The target was a HIT domain-containing protein from bacteria: MSPLAKSTKFTGPSQFVDIDNTREPEQVKVMEEIIEAGECPFCFDVLKKYHRTPILKETKHWVFTRNAWPYENTRDHFMLILKTHKERLSELSPEEGADYFTMLSWAEKEFDIPGGGLAMRFGDTSYSAGTVKHLHAQLIIPDIGKPGFKPTRFKIGKGEVSSL

The starting binder was an antibody Fv: VH: QVQLQESGPGLVKPSETLSLTCAVSGYSISRGSWWGWIRQPPGKGLEWIGSIYYSGETLYNPSLKSRVTISVDTSKNQFSLKLSSVTAADTAVYYCAGFRPGSPDFANWGQGTLVTVSS VL: QSVLTQPPSVSAAPGQKVTISCSGSSSNLRWFDVSWYQQLPGTAPKLLIYDDDDRPSGIPDRFSGSKSGTSATLGITGLQTGDEADYYCGTENIFVPFVFGGGTKLEIK

Backbone model:
């Protein structure tokens, strides 16, 4: 069993990259220009440089990392992020699909996952309730033995609410 | 009912360290989530200082990072703030707050405590 | 610069409606959800809106939120004298894990 497979809990954002402390002025200007040009935070060029949590594994098509903002009562809350910017499920290739489940099979063994939930928001954000359209999945493992445990809720859909 | 209460000295001398504790009741910090410190100079806006996950990992506002230490003591159900080398510009109301689960936004707030930096 | 810009103040009469803007950038509001906080005079802030447009339990539906592109808006209808407060937007940022807007004072005349 690998050292990563022995970790059953999120260790927190000590894994965050401290962007401000490591940047020279020229690099900061280039970063601001890239971001102002509209690249999304999950596009691999941006993610590779500015990820908040360490990349735990890459496959050809996917990045595996932790969610910085885990839900309450989770043992682990992982994200799988597609390396290529795609927003619709129909844009996924068979190879990307096979690679996705290869990654999940690895994660189940690596982290000794007894069970959990897998969810992906996609498409129009009014339907998905997602913010970043770039395809990514959540893999959520509850900590069911924790005192006061309550099941995880995963919001799908922004309801029709009163507009301003 | 989650309740948060700040405590610590209301007056700190320049160049010394500001030290505050947030006591959490009605919720065990060890159950999860993030806990944060926010400050507000008199008559001015809110400034996020930093946050801590219950396991001890921290996020800091880059403008303050060199002077800030946040820590957690899950056995006392408390977390704390230290801000070193204070000046008059650090005079503010200091709030502790708890995150809404799964989010970096602040659902529960303490009442705030004024800390004055003065000779 | 990773700043959320709000008007310093807005004013309206009781019963009217008002909007409060929060202007951001591609480093924040374009990608991340906005939250709004109400701070009544002499009190701590409280969460008013989260996830751009959701209300916590106990917040009446005359408070609403929206976000488009790099701009967010808090709407308040049926204004009451008890709504006189400071209002802050906040969000995640690529460069700074969290930022608040400068705040907007709502005056009820």
């Amino acid at each position: 069993m690998s050292p990563l497979a022995k970790s059953t809990k999120f260790t927190g954002p000590s894994q965050f990259v401290d962007i401000d402390n490591t940047r020279e002025p020229e690099q900061v200007k280039v970063m601001e220009e890239i971001i102002e040009a509209g690249e999304c935070p999950f596009c691999f060029d941006v993610l590779k440089k500015y990820h908040r949590t360490p990349i735990l594994k890459e496959t050809k098509h996917w990045v595996f990392t932790r969610n910085a903002w885990p839900y309450e009562n989770t043992r682990d809350h992982f994200m799988l992020i597609l390396k290529t910017h795609k927003e619709r499920l129909s844009e996924l290739s068979p190879e990307e699909g096979a690679d996705y489940f290869t990654m999940l099979s690895w994660a189940e063994k690596e982290f000794d996952i007894p069970g959990g939930g897998l969810a992906m928001r996609f498409g129009d954000t009014s339907y998905s309730a997602g913010t970043v359209k770039h395809l990514h999945a959540q893999l959520i493992i509850p900590d069911i033995g924790k005192p006061g445990f309550k099941p995880t809720r995963f919001k799908i859909g922004k309801g029709e609410v009163s507009s301003l | 009912q989650v309740q948060l209460q700040e405590s610590g000295p209301g007056l700190v001398k320049p160049s010394e360290t500001l030290s505050l504790t947030c006591a959490v009741s009605g919720y065990s910090i060890s159950r999860g989530s993030w806990w944060g410190w926010i400050r507000q100079p008199p008559g001015k806006g809110l400034e996020w200082i930093g946050s801590i996950y219950y396991s001890g990992e921290t996020l800091y506002n880059p403008s303050l990072k060199s002077r800030v230490t946040i820590s957690v003591d899950t056995s006392k159900n408390q977390f704390s703030l230290k801000l070193s080398s204070v000046t008059a510009a650090d005079t503010a109301v200091y709030y502790c707050a708890g995150f809404r689960p799964g989010s970096p936004d602040f659902a529960n707030w303490g009442q705030g405590t004024l800390v004055t930096v003065s000779s | 610069q990773s700043v959320l810009t709000q008007p310093p103040s807005v004013s309206a009469a009781p019963g009217q409606k008002v909007t409060i803007s929060c202007s951001g950038s591609s480093s924040n509001l374009r990608w991340f959800d906005v939250s709004w906080y109400q701070q009544l005079p002499g009190t701590a802030p409280k969460l008013l809106i989260y996830d751009d447009d959701d209300r916590p339990s106990g917040i009446p539906d005359r408070f609403s939120g929206s976000k488009s592109g790099t701009s967010a808006t808090l709407g308040i209808t049926g204004l009451q004298t008890g709504d006189e407060a400071d209002y802050y937007c906040g969000t995640e940022n690529i460069f700074v894990p969290f930022v608040f807007g400068g705040g907007t004072k709502l005056e009820i005349k």

The prefixes H: and L: mark the binder's heavy and light chains, and unprefixed residues belong to the target. Numbering runs sequentially along each chain.

The site consisted largely of loops. The heavy chain covered F16 and the stretch from A68 to E72, while the light chain reached helical E32 and I35, loop residues P41 and R52, and the lysines K155 and K158. All structures and all changes in binding described here were computed, not measured. Each mutant was built on the template, meaning the best design up to that point.

## Mutant 1

H:L59Y in CDR-H2 replaced a leucine lying against F16 and W69, and H:F99Y in CDR-H3 replaced another neighbor of W69. Predicted binding was far lower, and no reliable pose emerged. Both mutations brought a hydroxyl toward a hydrophobic patch, where burying it may have been costly.

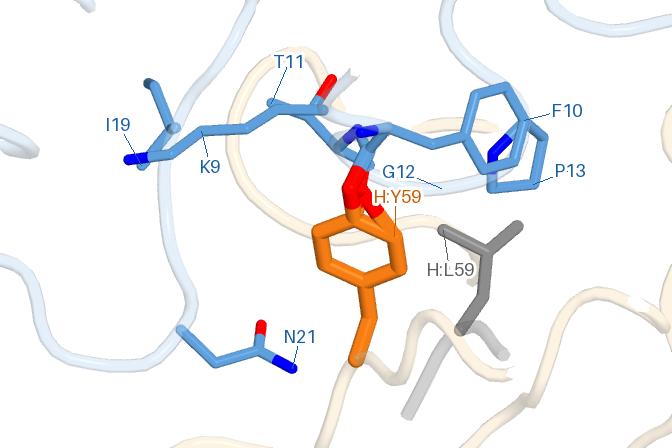
H:L59Y near target residues including F10, P13 and I19, with the old side chain gray, the new one orange and the target's residues blue. Each close-up shows one of several predicted models, with close polar atoms joined by dashes; some don't hold up in repeat predictions, and the text doesn't count them.

## Mutant 2

H:Y53T removed a CDR-H2 ring that rested on F10 and P70, while L:P97T replaced a CDR-L3 proline that grazed R52. Set against the template, the pair was predicted to be far inferior, and its position on the target was uncertain. Lost aromatic surface or a looser CDR-L3 could have been responsible.

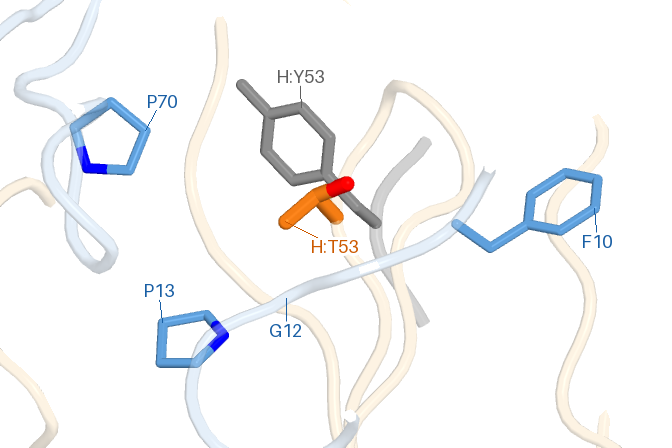
H:Y53T with target residues F10, G12, P13 and P70.

## Mutant 3

H:P104K changed a CDR-H3 proline that sat against W69, and L:D54N neutralized the CDR-L2 salt-bridge partner of K155. I'd call this a heavy loser for predicted binding. The complex could not be modelled reliably, but both mutations made the binder more positive, which probably suited a lysine-bearing site poorly.

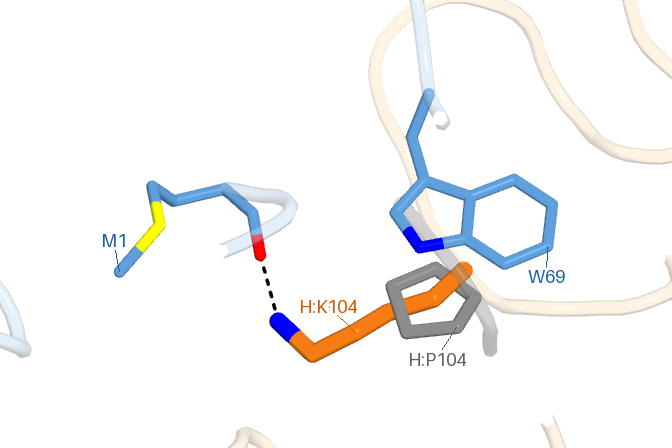
H:P104K with target residues M1 and W69.

## Mutant 4

H:P104N altered the same proline beside W69, this time with L:D33P, at a CDR-L1 aspartate hydrogen-bonded to T131. Judged against the template, they conferred greatly diminished predicted binding, with no dependable pose. Two setbacks now suggested that H:P104 mattered for loop shape or packing, although neither tested it alone.

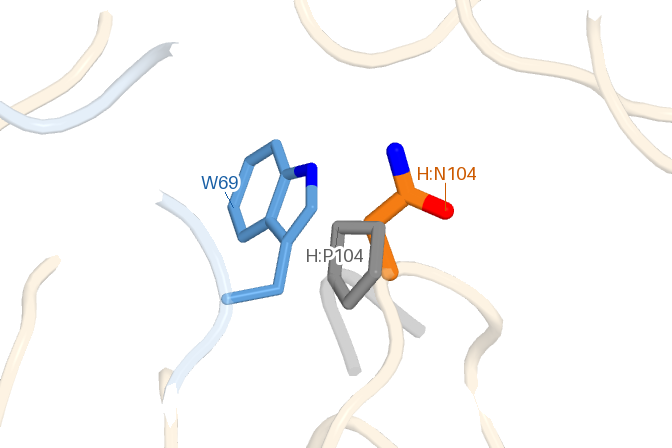
H:P104N with target residue W69.

## Mutant 5

H:L59F and H:F99Q revisited the leucine on F16 and W69 and the phenylalanine on W69. They came with L:D51E, at a CDR-L2 aspartate that only brushed K158. The calculations indicated that the trio strongly favored complex formation, and it became the template.

H:F59 kept both of the leucine's partners and added R52, while H:Q99 retained only a glancing contact with W69. L:E51 formed a salt bridge with K155 and a backbone hydrogen bond to K158. Elsewhere, L:P97 settled against W69 and the L:V96 backbone bonded to R52, though L:D33 lost its hydrogen bond to T131. A broader hydrophobic side chain and a longer acidic one plausibly helped, but their shares could not be separated.

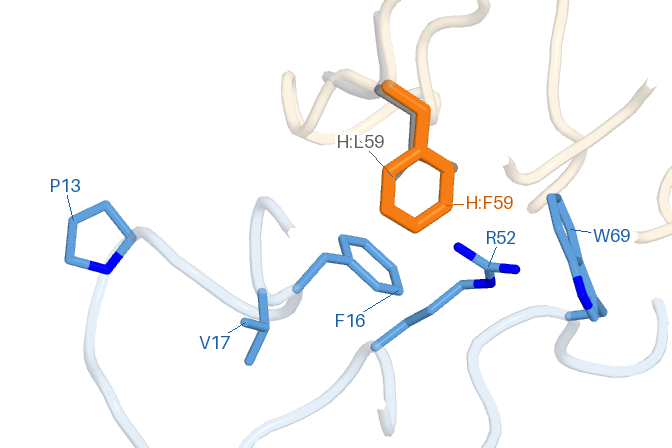
H:L59F with target residues P13, F16, V17, R52 and W69.

## Mutant 6

H:G102R changed a CDR-H3 glycine whose backbone bonded to that of P70, and L:D53A removed a CDR-L2 salt bridge with K158. The predicted outcome was a steep decline, without a trustworthy pose. Arginine may have crowded a close backbone approach, and alanine could not pair with lysine.

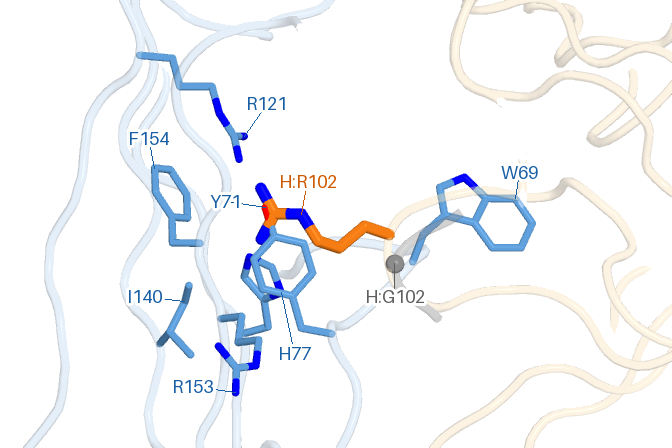
H:G102R, laid onto the earlier design's pose, with target residues including W69, Y71 and R153.

## Mutant 7

H:Y60H replaced a CDR-H2 tyrosine that had no consistent contact with the target. Predicted binding was higher, and the mutation was carried forward.

The histidine hydrogen-bonded to the strand residue D18 through both its side chain and its backbone. A compact hydrogen-bond donor suits a carboxylate, which likely explained the gain. Farther away, L:S26 picked up a hydrogen bond to E36.

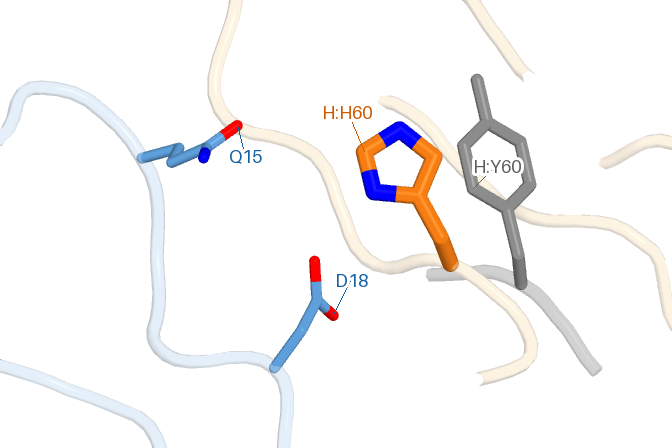
H:Y60H with target residues Q15 and D18.

## Mutant 8

H:R31N replaced a CDR-H1 arginine that had a salt bridge with E72 and a backbone bond with N73. L:D52S changed a CDR-L2 residue with no lasting target contact. Compared with the template, this mutant's computed binding was superior, and both mutations were kept.

H:N31 merely skimmed E72, N73, K146 and P147, and L:S52 still had no steady partner. The local contacts did not explain the gain. It may have come from shedding a positive charge near K146, or from new hydrogen bonds elsewhere, between H:K65 and the D18 backbone and between the L:Q1 backbone and E32.

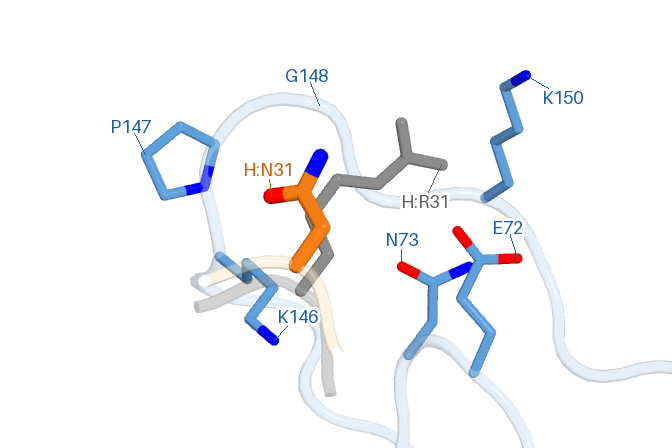
H:R31N with target residues including E72, N73, K146 and P147.

## Mutant 9

L:F95Y added a hydroxyl to a CDR-L3 ring nestled among V28, M31, E32, I35 and Y50, at a residue whose backbone bonded to N21. I'd rate it a major loss for predicted binding.

The tyrosine kept only I35 and Y50. The pose shifted, and H:W34, H:Y53 and H:E57 all lost contact with F16. This largely hydrophobic pocket apparently could not accommodate the hydroxyl without moving the whole antibody.

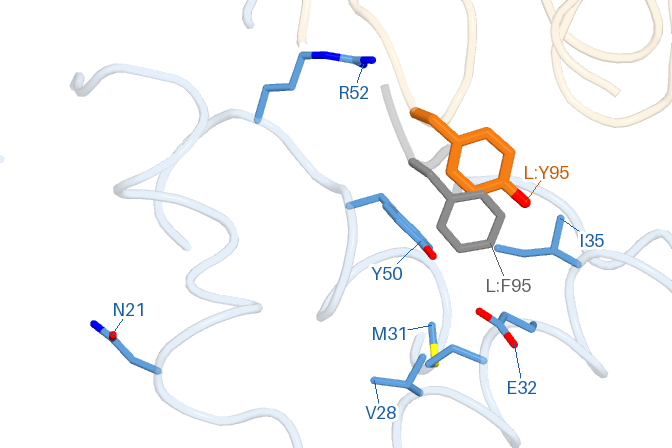
L:F95Y with target residues including V28, M31, E32, I35 and Y50.

## Mutant 10

H:G32E and H:T58G changed residues in faint contact with K146 and D18, respectively, while H:G102Y replaced the glycine bonded to P70. Relative to the template, they gave much weaker predicted binding and no well-defined pose. As in mutant 6, bulk in place of H:G102 was a suspect, though again it was not the only change.

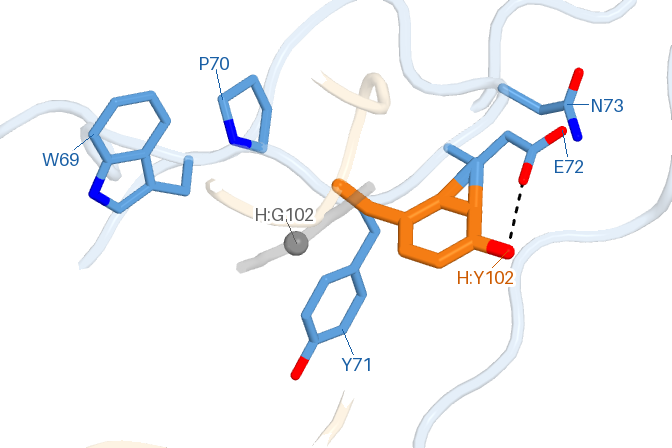
H:G102Y with target residues W69, P70, Y71, E72 and N73.

## Mutant 11

H:F59V shrank the ring that now spanned F16, V17, D18, R52 and W69. It came with H:Y54F, which lightly touched K9 and K146, and H:S103P, at the edge of W69. By calculation, the three strongly disfavored complex formation, and the pose was unresolved. Valine was probably too short to cover that patch, and the new proline may have distorted CDR-H3.

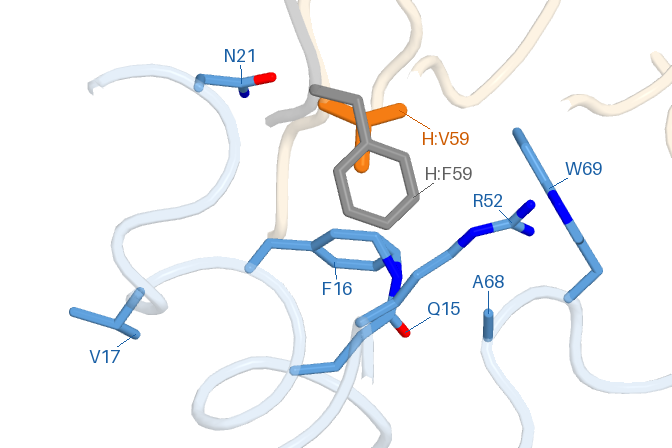
H:F59V with target residues including F16, V17, R52 and W69.

## Mutant 12

H:H60F replaced the histidine bonded to D18, L:S26T changed a CDR-L1 serine beside I35 and E36, and L:F95L altered the ring in the V28–Y50 pocket. The result was a sharp drop in predicted binding.

H:F60 made no steady contact, and its neighbor H:F59 lost V17 and D18. L:L95 touched only M31 and I35. L:T26 gained a hydrogen bond to the I35 backbone, which seemingly could not offset an underfilled pocket and the lost bonds to D18.

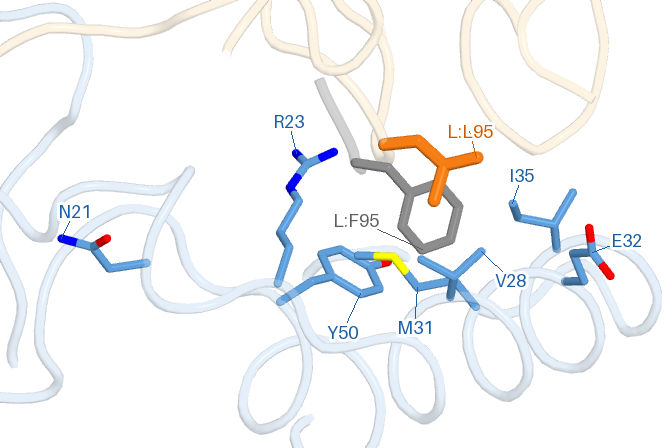
L:F95L with target residues including V28, M31, E32, I35 and Y50.

## Mutant 13

H:E57Q neutralized a CDR-H2 glutamate that hydrogen-bonded to Q15 and lay against F16. L:D33M replaced the aspartate resting on T131. Predicted binding was lower, though the fall was smaller than in the other setbacks.

H:Q57 bonded to the F16 backbone instead, L:M33 still touched T131, and L:Q1 lost its bond to E32. These modest changes explained little, so the loss of two negative charges may have mattered.

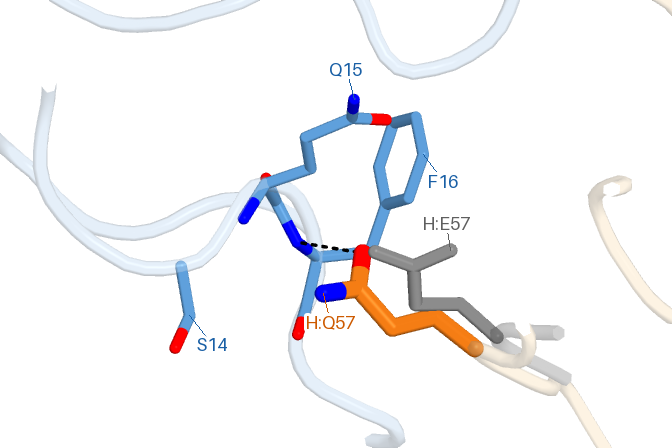
H:E57Q with target residues S14, Q15 and F16.

## Mutant 14

L:W31Q replaced a CDR-L1 tryptophan that covered C40 and P41 and bonded to T131 through its backbone. Set against the template, it was predicted to be far inferior, with no credible pose. This lone mutation implicated the tryptophan directly, and a flexible, polar glutamine probably could not replace its broad ring.

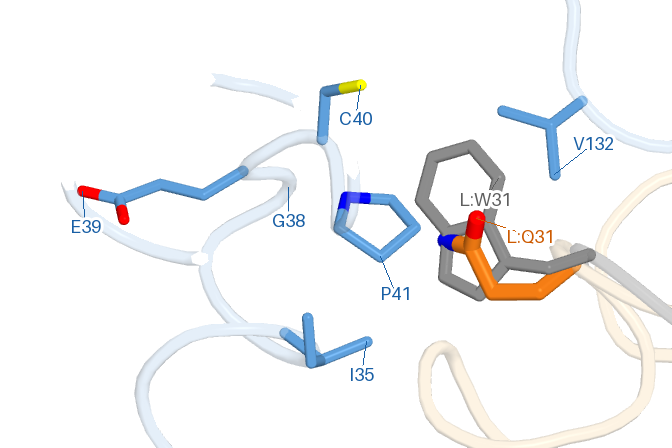
L:W31Q with target residues including E39, C40, P41 and V132.

## Mutant 15

H:N31L changed the asparagine skirting E72, N73, K146 and P147, and H:Y53F removed the hydroxyl from a ring on F16 and P70. L:R30Y replaced an arginine on the fringe of I35, E36 and G38. I'd call the set a big loser for predicted binding. No reliable pose pointed to a cause, though all three mutations made the surface less polar, two of them beside charged target residues.

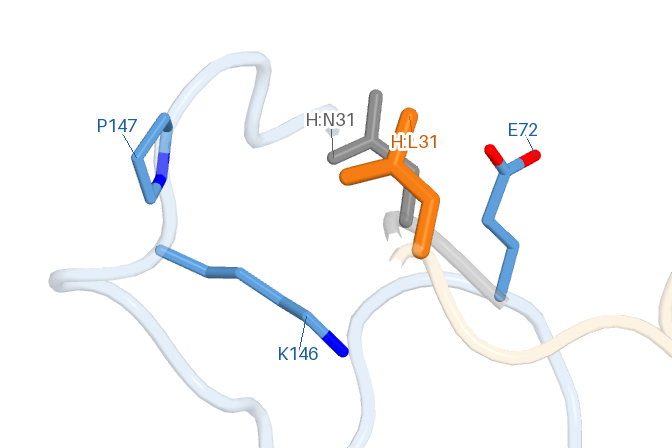
H:N31L with target residues E72, K146 and P147.

## The final design

Mutant 8 was the best overall, with a confidently modelled interface and predicted binding far above the start. It carried H:R31N, H:L59F, H:Y60H, H:F99Q, L:D51E and L:D52S.

Its sequence was: VH: QVQLQESGPGLVKPSETLSLTCAVSGYSISNGSWWGWIRQPPGKGLEWIGSIYYSGETFHNPSLKSRVTISVDTSKNQFSLKLSSVTAADTAVYYCAGQRPGSPDFANWGQGTLVTVSS VL: QSVLTQPPSVSAAPGQKVTISCSGSSSNLRWFDVSWYQQLPGTAPKLLIYESDDRPSGIPDRFSGSKSGTSATLGITGLQTGDEADYYCGTENIFVPFVFGGGTKLEIK

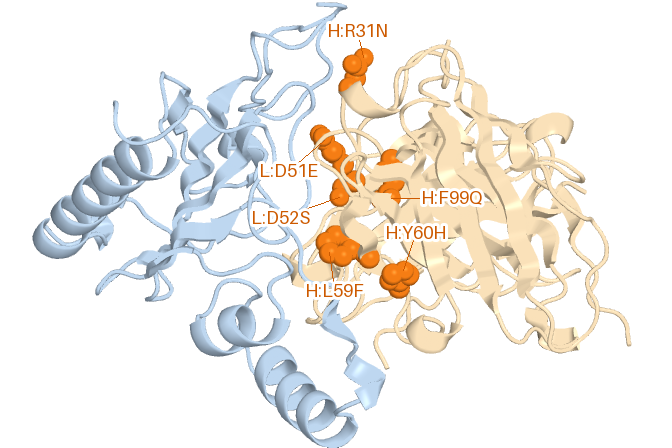
The whole final complex, with the target pale blue, the binder pale orange and the side chains that differ from the start as orange spheres.

## What the target wants

The predictions favored aromatic cover in three places: L:F95 in the pocket lined by V28, M31, I35 and Y50, L:W31 over C40 and P41, and H:F59, alongside H:W34 and H:Y53, around F16, W69 and P70. The first two were tested alone, whereas H:F59 arrived with other mutations.

Around these patches, they favored a compact hydrogen-bond donor, H:H60, facing D18. The best design also set the acidic L:E51 and L:D54 against K155, and L:E92 against R52.

They argued against a hydroxyl on L:F95 and a small polar replacement for L:W31. With less certainty, since these changes came in groups, they also disfavored shrinking the aromatic side chains, removing acids that contact the target, and replacing H:G102 or H:P104 where CDR-H3 lies against W69 and P70.